# Fitting an antibody to a MoaF-like domain

How does an antibody grip a surface where charged and oily groups sit side by side? Covering the oily ones can favor binding, but covering a charge costs it its water, and the binder must offer something in return. That was the problem posed by this site on a MoaF-like domain-containing protein from Bacillota.

The target sequence: MTMYEKLNGKQLEVKYETGAHYRMTYLSENELKWEALSEVAEGEATTGTEPYWAYEVAEGIYHIDWIEQDGMTAAQTVDFNKLQATAFLTWGDESERGGRGKILMHGTITVIG

The starting antibody Fv: VH: EVQLVESGGGVVQPGGSLRLSCAASGFTFSDYNMHWVRQAPGKGLEWVSVIFPILSFPYYADSVKGRFSISRDDSKNSLYLQMNSLRTEDTALYYCAKDELKAVLRHGHSYSYLDVWGQGTTVTVSS VL: QSVLTQPPSASGTPGQRVTISCSGSSSLIGRNYINWYQQLPGTAPKLLIYSDNKRPSGVPDRFSGSKSGTSASLAISGLQSEDEADYYCAATLLYPRQVFGGGTKLTVL

All structures and binding effects here were computed rather than measured, and they may be mistaken. Residues are numbered sequentially along each chain, not by an antibody convention. Each step began from the working design, the best so far, and was judged against it.

## CDR-H2 and the light-chain loops

We began with heavy-chain L55G and F57V, and the variant was predicted to be the weaker binder. L55 had rested against target Q84 and T108, and F57 against target H106. The variant could not be placed reliably, so its contacts were unknown. Shrinking both side chains plausibly removed useful packing, though we could not divide the blame.

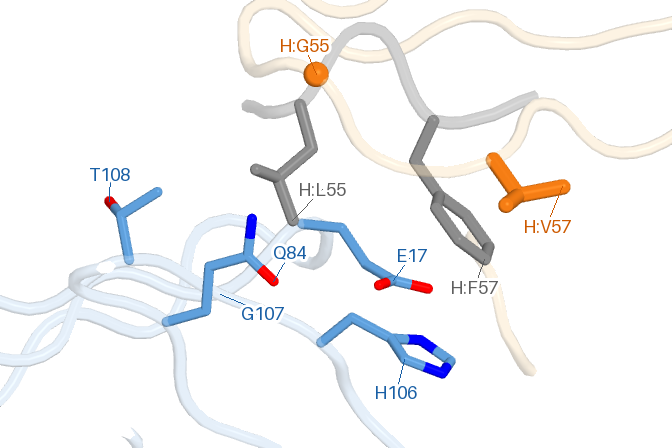
Heavy-chain L55G and F57V are laid onto the earlier pose near target Q84, H106 and T108, with old side chains gray, new ones orange and target residues blue. These views use one predicted model apiece and draw its polar contacts as dashes; the discussion ignores those that don't recur across predictions.

The next step paired heavy-chain L105V with light-chain L94Y, and was classed as neutral for predicted affinity. V105 reached target E44, where the leucine had made no lasting contact, and heavy-chain L101 picked up target T18. Y94 traded packing on target I103 for a hydrogen bond and packing with target E96. However, light-chain Y95 lost its hold on target L104, so gains and losses may have cancelled. Neither substitution was kept.

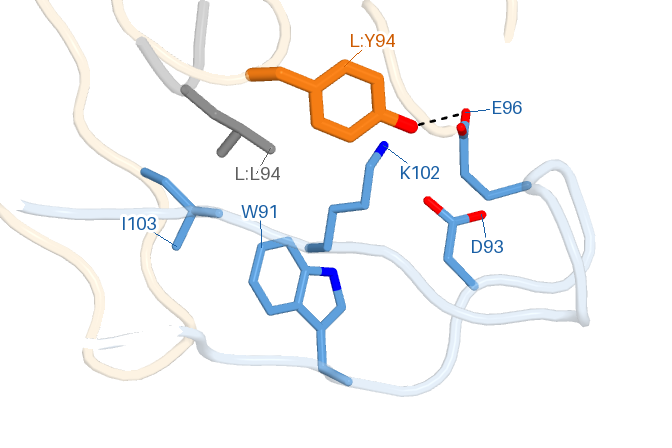
Light-chain L94Y is shown near target E96 and I103.

With heavy-chain I54D and light-chain R31Y, binding was expected to decrease. I54 had nestled against target K15, Y16, E17 and G107, while R31 only grazed target W91, G92 and D93. No dependable pose emerged. An aspartate beside E17 could both lose packing and repel, and the tyrosine removed a positive charge near D93; either might have mattered.

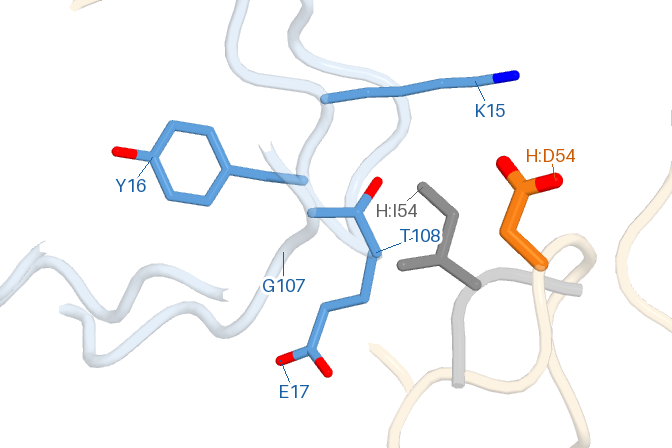
Heavy-chain I54D is shown with target K15, Y16, E17 and G107.

## CDR-H3 and its neighboring loops

In silico, heavy-chain H107R left affinity about where it was. The histidine's hydrogen bond to target D70 became a salt bridge, and the arginine also lay against target M72. Meanwhile, light-chain L94 and Y95 lost their packing on target I103 and L104, perhaps offsetting the local gain. The working design stayed unchanged.

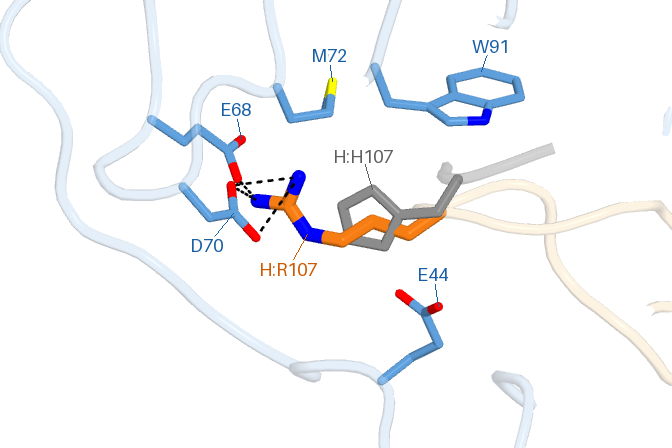
Heavy-chain H107R is shown near target D70 and M72.

Heavy-chain Y59Q with G108S gave a far weaker predicted binder. Y59 had hydrogen-bonded to target E17, and G108 had just brushed target W91. The variant's position was too uncertain to read. Glutamine may have fallen short of E17, or serine may have crowded a turn that suited glycine.

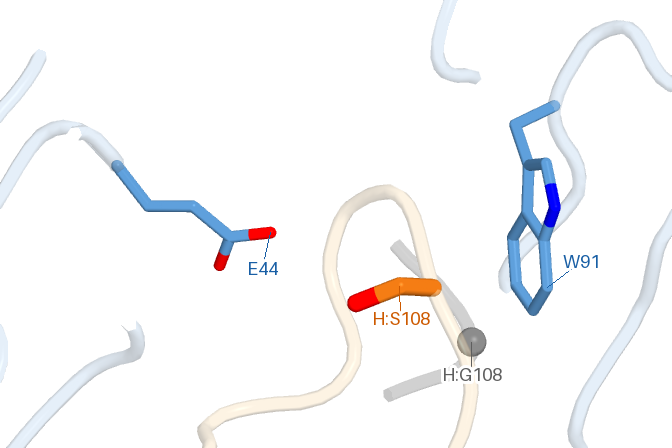
Heavy-chain G108S is shown with target E44 and W91.

Heavy-chain F57I with light-chain P96F was classed as affinity-enhancing in the prediction. I57 kept the contact with target H106 and added E17, while F96 settled against target T18, which the proline had not steadily reached. Light-chain L94 let go of target I103. The added nonpolar packing probably outweighed that loss, although neither substitution was tested alone. Both entered the working design.

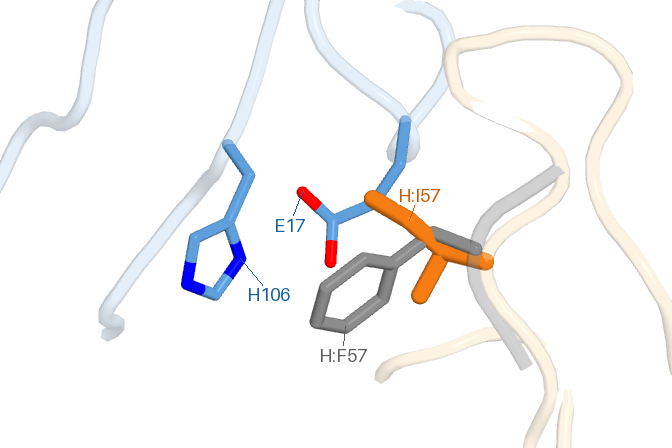
Heavy-chain F57I is shown with target E17 and H106.

Once heavy-chain L55M and R106G were introduced, binding was expected to fall. L55 had covered target Q84 and T108; R106 had lain against target W34 and M72 and formed a salt bridge with E68. The model found no convincing placement. Glycine could supply neither the arginine's packing nor its charge, though the methionine might also have contributed.

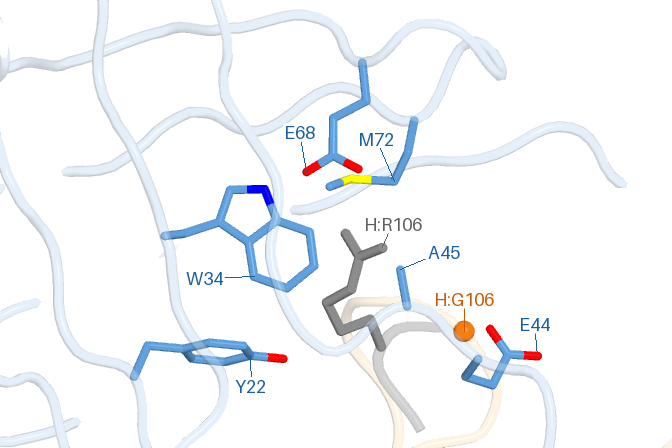
Heavy-chain R106G is shown near target W34, E68 and M72.

Heavy-chain F52Y made no appreciable difference to computed affinity. Both rings leaned on target E17, and the added hydroxyl found no evident partner. The phenylalanine stayed.

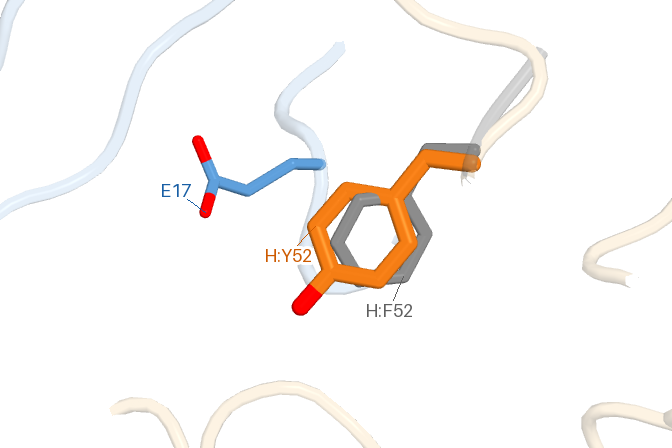
Heavy-chain F52Y is shown beside target E17.

## The CDR-H3 tip and the target's acidic patch

The heavy-chain R106M variant was modelled as the weaker binder. Methionine touched target E44 but gave up W34, M72 and the salt bridge to E68. Other heavy-chain contacts went too: I54 with target G107, I57 with E17, and A103 with A41. This step isolated position 106, and suggested that a long nonpolar chain could not replace an arginine that helped seat the whole antibody.

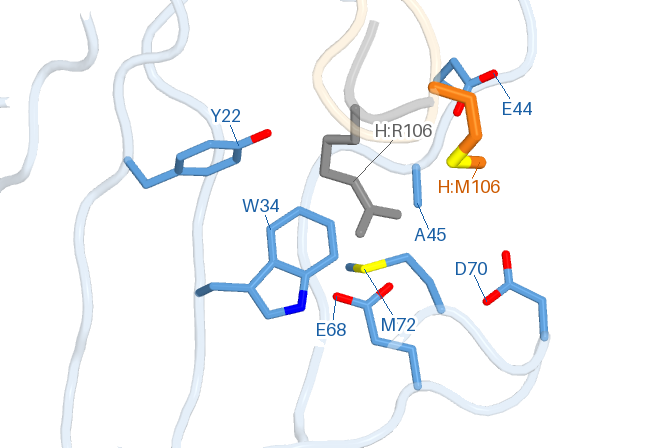
Heavy-chain R106M is shown with target W34, E44, E68 and M72.

Heavy-chain R106K with G108P was classed as strongly affinity-reducing in the prediction. No trustworthy pose remained to show what became of the arginine's contacts or the glycine's light touch on target W91. Lysine kept the charge but lacked the flat guanidinium group, while proline restricted the backbone. We therefore could not tell whether lysine alone would have served.

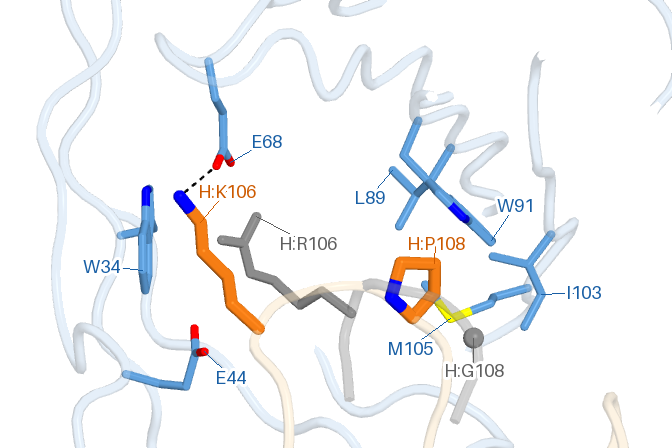
Heavy-chain R106K and G108P are shown near target W34, E68 and W91.

With heavy-chain L105Y, binding was expected to stay level. In this working design the leucine already lay against target A41 and E44, and tyrosine did the same. The larger ring apparently fitted without adding anything, and it was not kept.

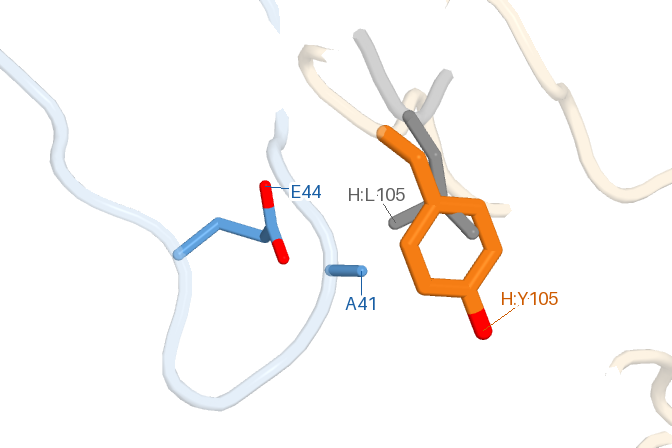
Heavy-chain L105Y is shown with target A41 and E44.

In silico, heavy-chain R106D with light-chain F96I lowered affinity sharply. The arginine had paired with target E68, and the phenylalanine had covered target T18; where their replacements sat was unresolved. A negative charge facing E68 was a likely liability, though losing the ring may have added to it.

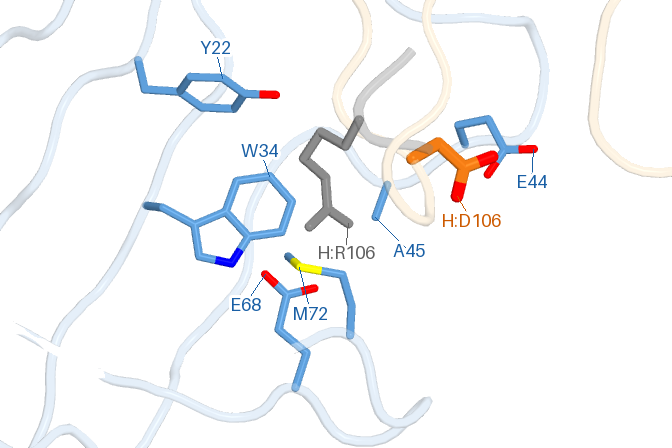
Heavy-chain R106D is shown near target W34, E44, E68 and M72.

Heavy-chain H107R, now built on the design carrying heavy-chain I57 and light-chain F96, gave the stronger predicted binder. Here the histidine had been lying against target M72 and W91. Arginine preserved that packing and added a salt bridge to target D70, this time with no losses elsewhere. That may explain why a previously neutral substitution now helped, and it joined the working design.

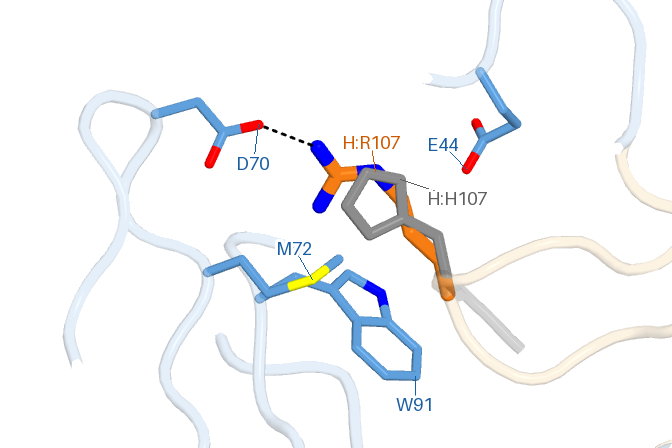
Heavy-chain H107R is shown with target D70, M72 and W91.

## Around target E17

Light-chain Y95V was classed as lowering predicted affinity. Tyrosine had spanned target E17, I103 and L104 and hydrogen-bonded to the L104 backbone. Valine merely skimmed E17, presumably because it lacked both the reach and the hydroxyl. The tyrosine stayed.

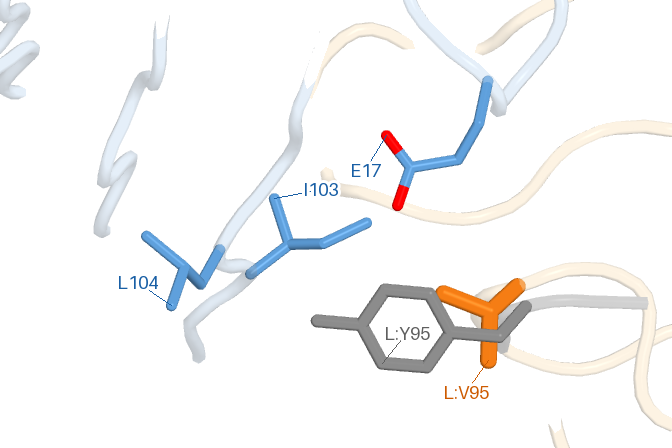
Light-chain Y95V is shown with target E17, I103 and L104.

With heavy-chain F52M and P53D, binding was expected to increase greatly. Methionine made only slight contact with target E17, less than the phenylalanine had. D53 formed a salt bridge with target K15, where the proline had held no lasting contact. That charge pair was the most visible explanation, but the substitutions came together, and replacing proline might also have relaxed the loop. Both were carried forward.

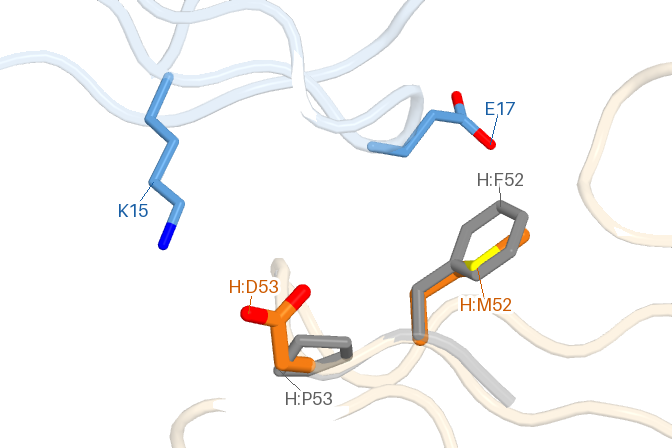
Heavy-chain F52M and P53D are shown with target K15 and E17.

## The interface as a whole

The best design carried heavy-chain F52M, P53D, F57I and H107R, plus light-chain P96F. It was predicted to bind far better than the start, with a confidently modelled interface.

Its sequence: VH: EVQLVESGGGVVQPGGSLRLSCAASGFTFSDYNMHWVRQAPGKGLEWVSVIMDILSIPYYADSVKGRFSISRDDSKNSLYLQMNSLRTEDTALYYCAKDELKAVLRRGHSYSYLDVWGQGTTVTVSS VL: QSVLTQPPSASGTPGQRVTISCSGSSSLIGRNYINWYQQLPGTAPKLLIYSDNKRPSGVPDRFSGSKSGTSASLAISGLQSEDEADYYCAATLLYFRQVFGGGTKLTVL

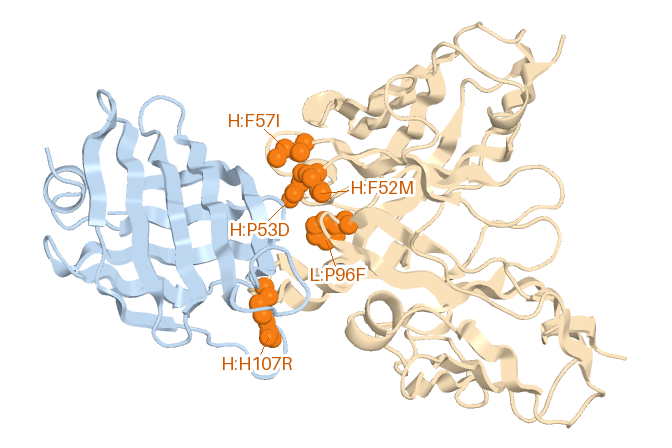
The final complex is shown with the target pale blue, the binder pale orange and side chains that differ from the start as orange spheres.

So what did this target want? The predictions favored arginine at heavy-chain 106, pairing with target E68 while lying against W34 and M72. In the later background they also favored arginine at 107, against target M72 and W91, although its D70 salt bridge was absent from the final model.

Along the target's strands, they favored an acid at heavy-chain 53 facing K15, tested only together with M52, beside nonpolar side chains at 54, 55 and 57. Heavy-chain Y59 bonded to target E17, light-chain Y95 to the target L104 backbone, and light-chain F96 covered target T18.

Tyrosine at heavy-chain 52 or 105 brought no predicted gain. The predictions argued against methionine at heavy-chain 106 and valine at light-chain 95. Less certainly, since the evidence came from paired substitutions, they discouraged acids at heavy-chain 54 or 106, shrinking heavy-chain 55, 57 or 59, and replacing heavy-chain G108.